Mutational analysis of a minibinder against a cyanobacterial 4VR domain protein

The target was a 4-vinyl reductase (4VR) domain-containing protein from Cyanophyceae, of which the chain studied may be a single domain.

Target sequence: MNLNYVLEAWWWPFTAQGWGNWEVDMSEQKNGFMFVNIFDSAVARTLGDVGKPVCHIYAGLLAGFFSNLVKKDLNAIEIQCYAMGETYCKFLIGKKDRIDAATFWLNEGALAKDIEKRLHHEEYLK

The site was a largely helical surface, rich in aromatic and aliphatic residues and bordered by loops. The starting design, a 77-residue minibinder, lay across it with three helices.

Starting sequence: PDLKNMTEAERYEYLSDSLLEEDYDELVEKYLREKGVSEEDIKEFMEFVDKVFPNFIKNREKFLEHFRKQDEELKRI

Computed backbone of the complex, before any changes:
Amino acid sequence: MNLNYVLEAWWWPFTAQGWGNWEVDMSEQKNGFMFVNIFDSAVARTLGDVGKPVCHIYAGLLAGFFSNLVKKDLNAIEIQCYAMGETYCKFLIGKKDRIDAATFWLNEGALAKDIEKRLHHEEYLK
Amino acid sequence: PDLKNMTEAERYEYLSDSLLEEDYDELVEKYLREKGVSEEDIKEFMEFVDKVFPNFIKNREKFLEHFRKQDEELKRI
Repeated sequence: MNLNYVLEAWWWPFTAQGWGNWEVDMSEQKNGFMFVNIFDSAVARTLGDVGKPVCHIYAGLLAGFFSNLVKKDLNAIEIQCYAMGETYCKFLIGKKDRIDAATFWLNEGALAKDIEKRLHHEEYLK
Repeated sequence: PDLKNMTEAERYEYLSDSLLEEDYDELVEKYLREKGVSEEDIKEFMEFVDKVFPNFIKNREKFLEHFRKQDEELKRI
């Protein structure tokens, strides 16, 4: 299976339908997590600035896609959202323990950059 | 519909249903053919996609259960 093919084509119908355009960062996969950026999210644009992440359906799509792609049980959450005043949406994908930790940090008010730093520190210790 | 007046569970349900009703397979096959991808490779890709959407549906039910519990707790307050 050609990975570039899969990554290029899988999201394209969502882009064509106006849901948003994605950018995948798998550079930290060996450290147990991945990121996806979504630009021009239709969900966030429709809801406007509500001060919290709102693009939960993309998290579900990403979890399903990457779980099948890497054959692991992966979860996903949105750690940065256009609806929070940011310029794009950012999603964290990883195993449940990593996602649970990030969710806890989000609920405490952590920013995406803080979450990324804490994920690196935790991975270093493992 | 007015997403701002929906609960989180209602928004997730509406948006996920809208996404699942899209002509995804038709669009992606057309895209791949326009790129010159062989029918054999298109078939392999579509078999992969058929495994992805069941996972999304499973996750959809988990999200709906979570948000509905949150909505019920808010009504008590």

All structures and outcomes came from computational prediction, and none was confirmed by experiment. Each mutant was made from, and compared with, the current lead, meaning the best design up to that point. Mutations always refer to the binder.

1. Tyr24→Gln and Glu44→Tyr, in helices 2 and 3, reduced predicted binding. Tyr24 had hydrogen-bonded to target Trp10 and rested against its ring, Pro13 and Phe14, whereas Glu44 only grazed target Met1. The mutant could not be docked with confidence, so the loss of the Tyr24 ring was a plausible but unproven cause.

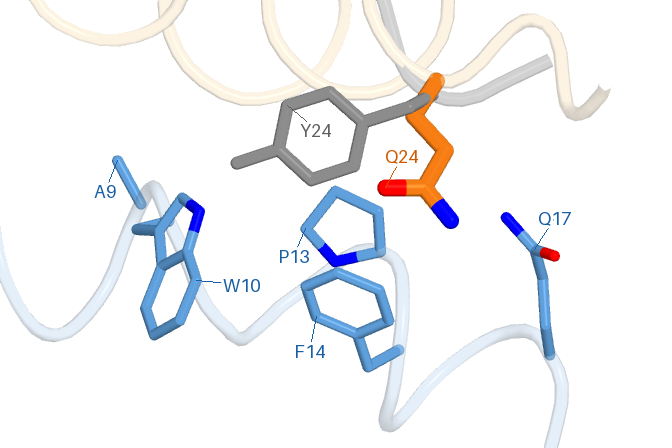
Tyr24→Gln near target Trp10, Pro13 and Phe14, with the old side chain gray, the new one orange and target residues blue. In every panel, a dashed line is a polar contact in that particular model; the text follows the consensus of the predictions, so the two can differ.

2. With Glu8→Leu in helix 1, predicted binding was reduced. Glu8 had formed a salt bridge with target Lys52, while leucine lay against target Leu47 and Val50. Binder Arg11 gained backbone hydrogen bonds nearby, but binder Tyr12 lost contact with target His56. Charge pairing apparently suited this edge of the site better than added hydrophobic surface.

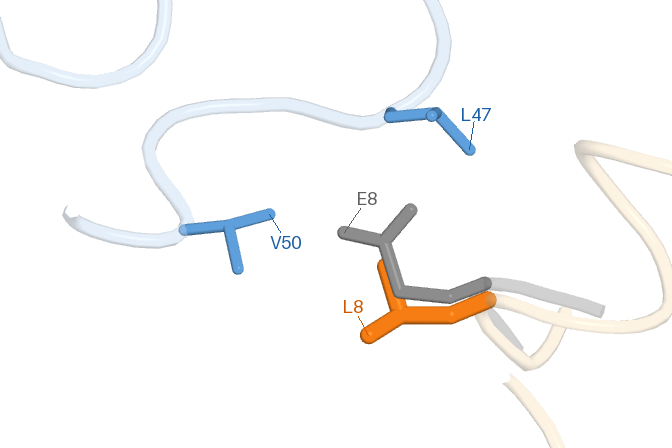
Glu8→Leu beside target Leu47 and Val50, with the old binder laid onto the new pose.

3. Leu15→Trp in helix 1 and Asp41→Glu in helix 3 improved predicted binding, and this mutant became the current lead. Tryptophan kept the leucine's contacts with target Trp19, Val43 and Ile57 and also reached Thr46. Position 41 went from brushing target Tyr5 to having no stable partner. Fuller coverage of a hydrophobic patch by the indole seemed the likelier explanation, although the mutations were not separated.

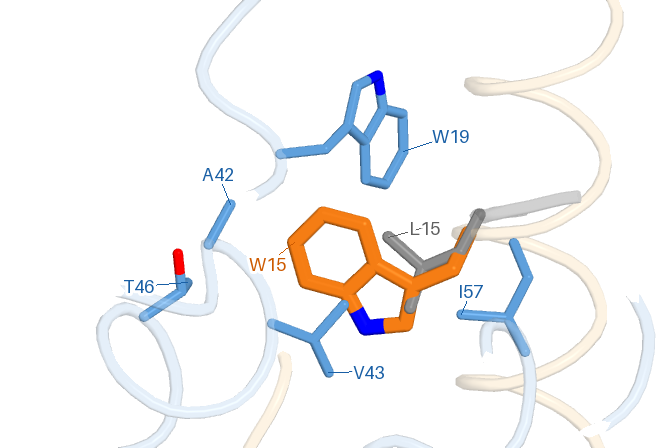
Leu15→Trp among target Trp19, Ala42, Val43, Thr46 and Ile57.

4. Leu19→Ile in helix 1 left predicted binding essentially unchanged, and leucine was retained. Isoleucine still met target Trp19, Ile57 and Leu61 but no longer reached Phe14. The patch appeared to tolerate a differently branched side chain of the same size.

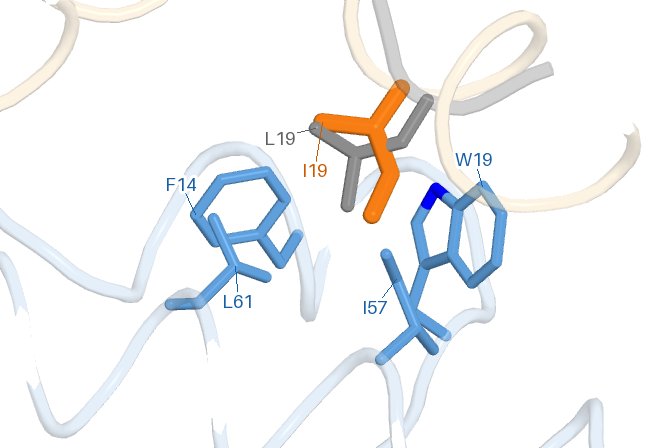
Leu19→Ile with target Phe14, Trp19, Ile57 and Leu61.

5. Phe48→His in helix 3 reduced predicted binding. Phenylalanine had nestled against target Val6, Phe65, Asn68 and Leu69, whereas histidine made only a backbone hydrogen bond to Asn68. The smaller, more polar ring was probably a poor match for this mainly nonpolar surface.

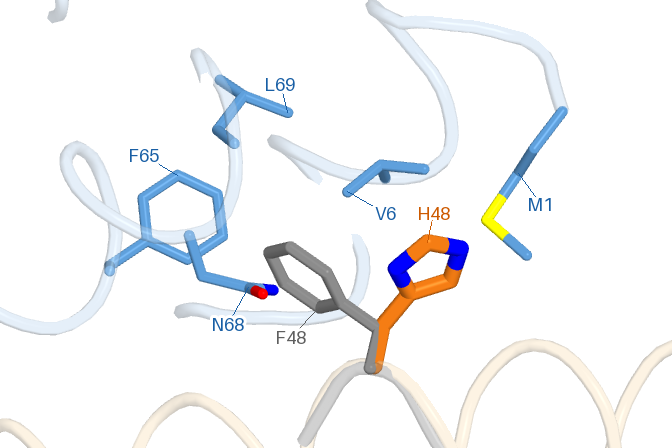
Phe48→His near target Met1, Val6, Phe65, Asn68 and Leu69.

6. When Leu19→Ile was combined with Phe56→Tyr in helix 3, predicted binding was reduced. Position 19 lost target Leu61, and position 56 lost target Ile57 while remaining over Gly60 and Leu61. Since Ile19 alone had been neutral in the same lead, suspicion fell on the tyrosine. Glycine lets a ring approach the helix closely, which may leave little room for an added hydroxyl.

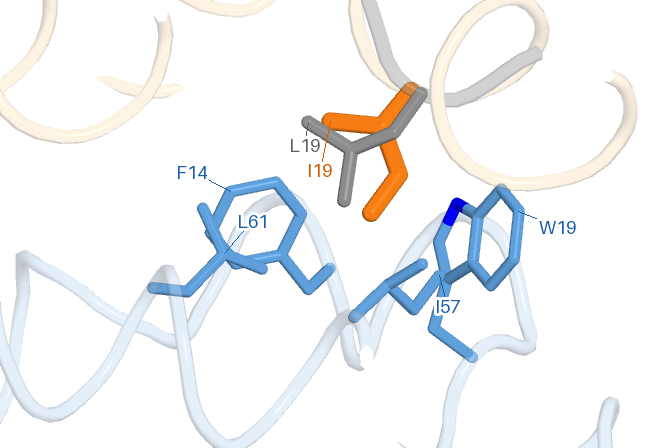
Leu19→Ile in the double mutant, with target Phe14, Trp19, Ile57 and Leu61.

7. Ser18→Lys in helix 1 and Phe67→Glu in helix 3 improved predicted binding, and both were carried forward. Lysine, like serine, touched target Trp19, while glutamate gave up the phenylalanine's contact with target His56. Binder Asn55 also gained a hydrogen bond to the backbone of target Gly64. A long lysine chain can lie favorably along an indole, but the contacts did not establish which mutation helped.

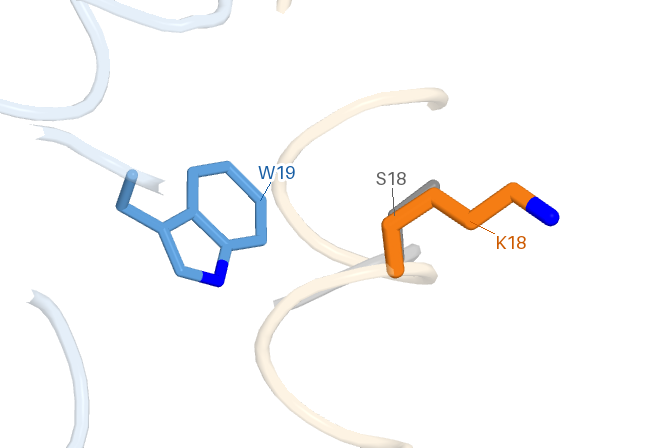
Ser18→Lys beside target Trp19.

8. Leu3→Trp in the N-terminal loop and Tyr12→Phe in helix 1 greatly reduced predicted binding. Tryptophan added target Leu47 to the existing Thr46 contact, and phenylalanine remained against target His56 and Ile57. However, binder Lys4 lost target Leu47, and binder Asn55 and Asn59 lost their hydrogen bonds to the target backbone. Either mutation might have shifted how the binder sat.

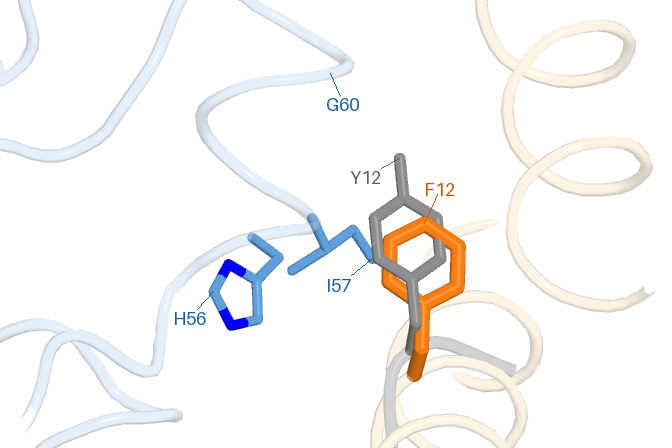
Tyr12→Phe with target His56, Ile57 and Gly60.

9. For Leu19→Ala with Tyr24→Asp, predicted binding was sharply reduced, and no reliable bound structure emerged. Leu19 had covered target Phe14, Trp19 and Ile57, and Tyr24 the neighboring Trp10, Pro13 and Phe14. Shortening both side chains, and charging one, presumably stripped this hydrophobic area of its partners, though the new contacts could not be assessed.

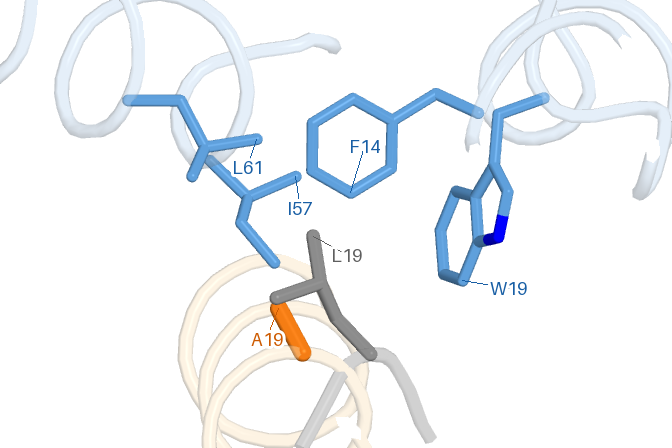
Leu19→Ala near target Phe14, Trp19, Ile57 and Leu61, with the mutant laid onto the earlier design's pose.

10. Lys4→Arg in the N-terminal loop, together with Leu19→Trp, reduced predicted binding. Arginine only skimmed target Leu47, against which lysine had rested. The new tryptophan kept target Phe14 and Trp19 but exchanged Ile57 for Leu61, and binder Val52 lost target Trp10. The indole may have been too bulky, although the arginine could have contributed.

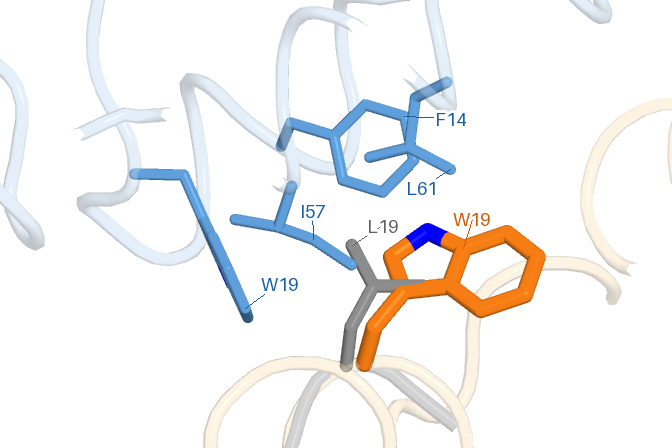
Leu19→Trp among target Phe14, Trp19, Ile57 and Leu61.

11. Tyr12→Trp and Leu19→Phe produced a large reduction in predicted binding. Both residues kept their partners, with position 12 also reaching target Gly60 and position 19 adding target Tyr58 and Leu61. Meanwhile, binder Asn55 and Asn59 lost their hydrogen bonds to the target backbone. The larger rings may have gained contact at the expense of the fit of helix 3.

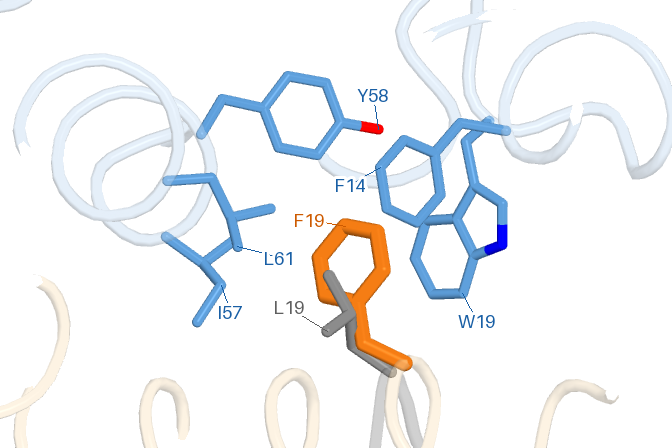
Leu19→Phe with target Phe14, Trp19, Ile57, Tyr58 and Leu61.

12. Asn55→Met in helix 3 improved predicted binding and gave a new current lead. Asparagine had touched target Gly64 and hydrogen-bonded to its backbone, whereas methionine made only glancing contact with target Gly64, Ser67 and Asn68. A backbone hydrogen bond to Asn68 passed from binder Phe48 to Lys51. These contacts did not readily explain the gain, though methionine favors helices more than asparagine and costs less to remove from water.

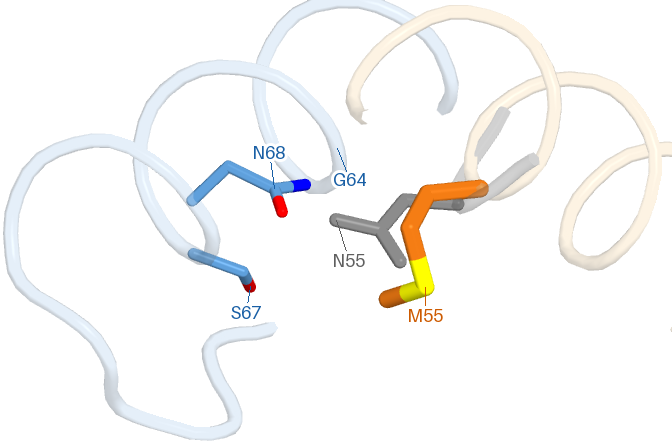
Asn55→Met near target Gly64, Ser67 and Asn68.

13. The reversion Trp15→Leu, combined with Phe56→Asp, strongly reduced predicted binding. Position 15 lost target Thr46. Aspartate hydrogen-bonded to the backbone of target Leu61 and still touched that residue, but no longer covered Gly60. A charge on this nonpolar surface was probably costly, although its effect could not be separated from that of the reversion.

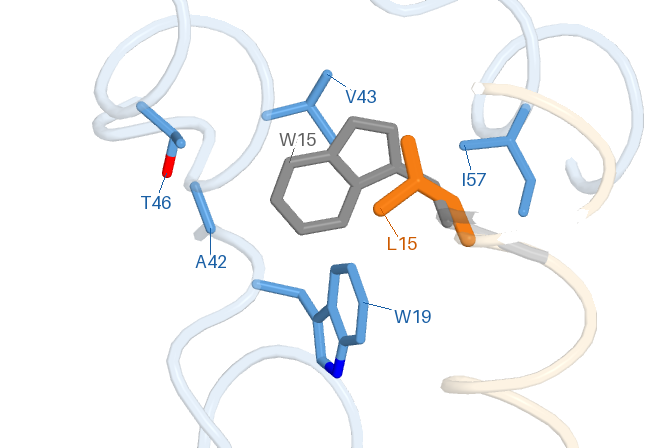
Trp15→Leu with target Trp19, Ala42, Val43, Thr46 and Ile57.

14. Leu19→Ile and Phe56→Tyr, now made in the Met55 lead, greatly reduced predicted binding. Isoleucine lost target Phe14, and tyrosine moved from target Gly60 toward Ile57 while keeping Leu61. Closer contact between binder Met55 and target Ser67 and Asn68 did not compensate. The earlier tolerance of Ile19 again pointed to the tyrosine.

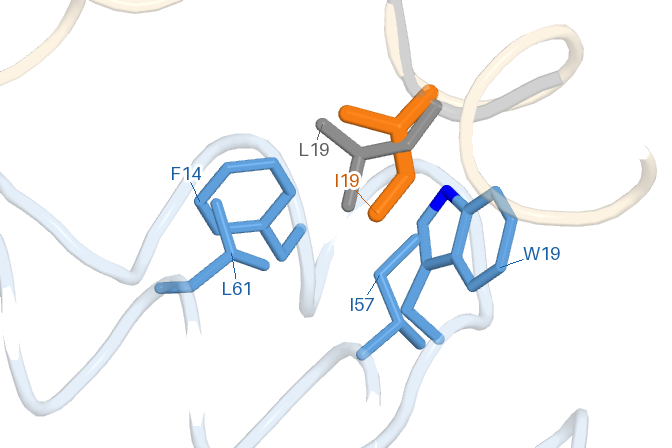
Leu19→Ile in the Met55 background, with target Phe14, Trp19, Ile57 and Leu61.

15. With Phe56→Tyr and Phe63→Tyr, both in helix 3, predicted binding was much reduced. The rings kept their partners, target Gly60 and Leu61 for position 56 and His56 for position 63. Binder Lys51 and Asn59, however, lost their hydrogen bonds to target Asn68 and Gly60. This was consistent with a poorly accommodated hydroxyl at position 56, without excluding an effect at 63.

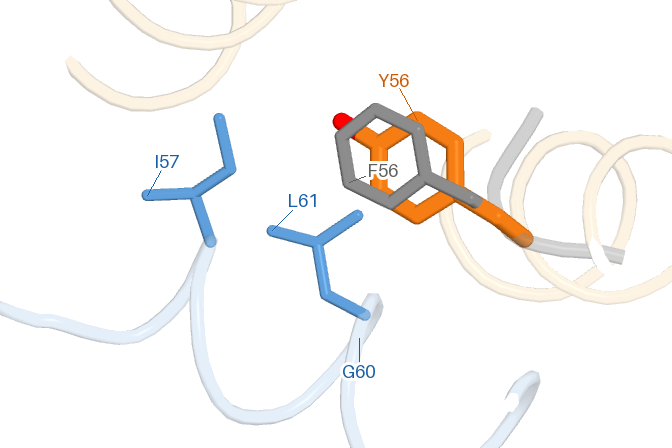
Phe56→Tyr against target Ile57, Gly60 and Leu61.

16. Glu22→Leu, in the loop before helix 2, and Tyr24→Met reduced predicted binding substantially. Leucine added target Phe14 and Trp19 to the existing Gln17 contact. Methionine still lay against target Trp10, Pro13 and Phe14 but could not reproduce the hydrogen bond to the Trp10 backbone, and the salt bridge from binder Lys35 to target Glu8 disappeared. Hydrophobic contact alone may not replace Tyr24, though that position was never mutated singly.

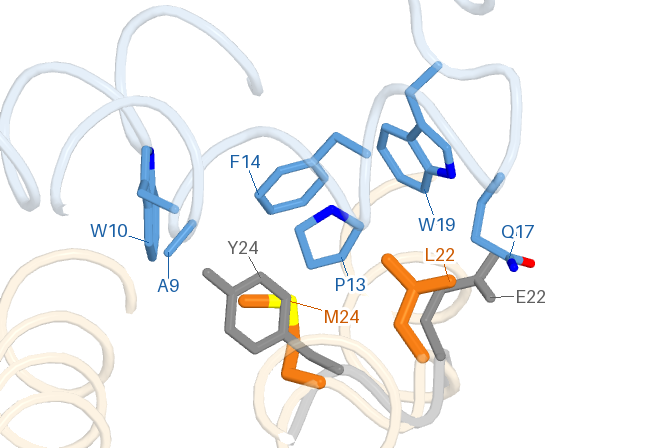
Tyr24→Met and Glu22→Leu with target Ala9, Trp10, Pro13, Phe14, Gln17 and Trp19.

17. Phe56→Ser caused a large reduction in predicted binding. Phenylalanine had covered target Gly60 and Leu61, whereas serine made no lasting contact, and binder Asn59 lost its hydrogen bond to Gly60. This single mutation isolated the importance of position 56, where the ring most likely filled the hollow left by the glycine.

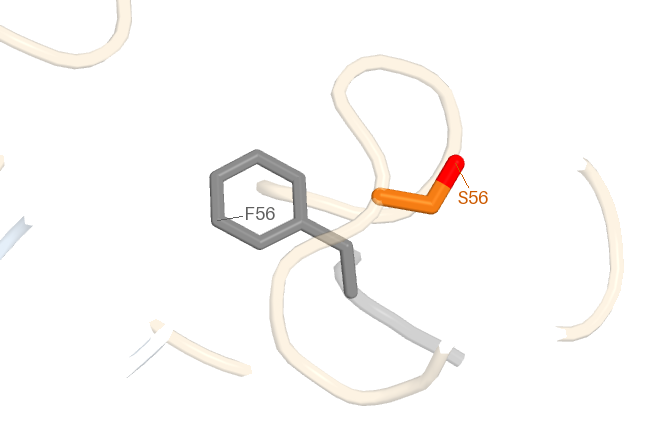
Phe56→Ser, with the old binder laid onto the new pose and no target residue close enough to be drawn.

The best design overall was mutant 12, which carried Leu15→Trp, Ser18→Lys, Asp41→Glu, Asn55→Met and Phe67→Glu. Its predicted binding was greatly improved over the starting design, and its interface was modelled with confidence.

Final sequence: PDLKNMTEAERYEYWSDKLLEEDYDELVEKYLREKGVSEEEIKEFMEFVDKVFPMFIKNREKFLEHERKQDEELKRI

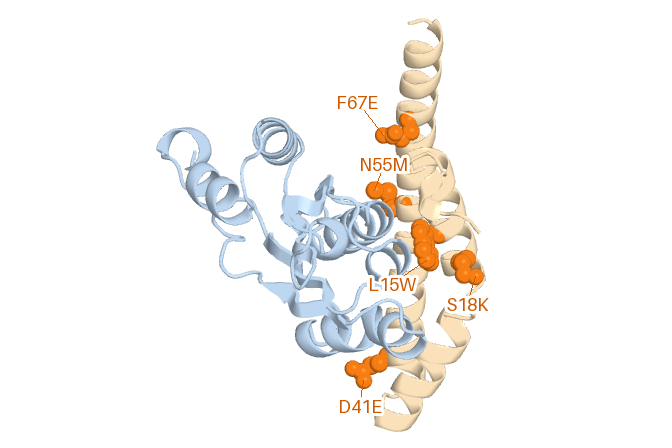
The final complex, with the target pale blue, the binder pale orange and side chains that differ from the start as orange spheres.

Overall, the predictions favored closely fitted hydrophobic side chains with polar partners at the edges. Single mutations supported phenylalanine at binder position 56 over target Gly60 and Leu61, phenylalanine at 48 against target Phe65 and Leu69, and glutamate at 8 opposite target Lys52. They also favored methionine over asparagine at 55 and allowed leucine or isoleucine at 19. Paired mutations gave less direct support for tryptophan at 15 over target Trp19, Val43, Thr46 and Ile57, tyrosine at 24 by target Trp10, tyrosine at 12 by target His56, and Lys18 together with Glu67.

The predictions disfavored small, charged or hydroxyl-bearing replacements at 56, histidine at 48 and loss of the Glu8 salt bridge. Mutants that replaced Tyr24, or placed alanine or an aromatic ring at 19, also fared worse, though each carried a second mutation. Added bulk was best avoided where it came at the cost of existing contacts, such as the hydrogen bond from binder Asn59 to target Gly60.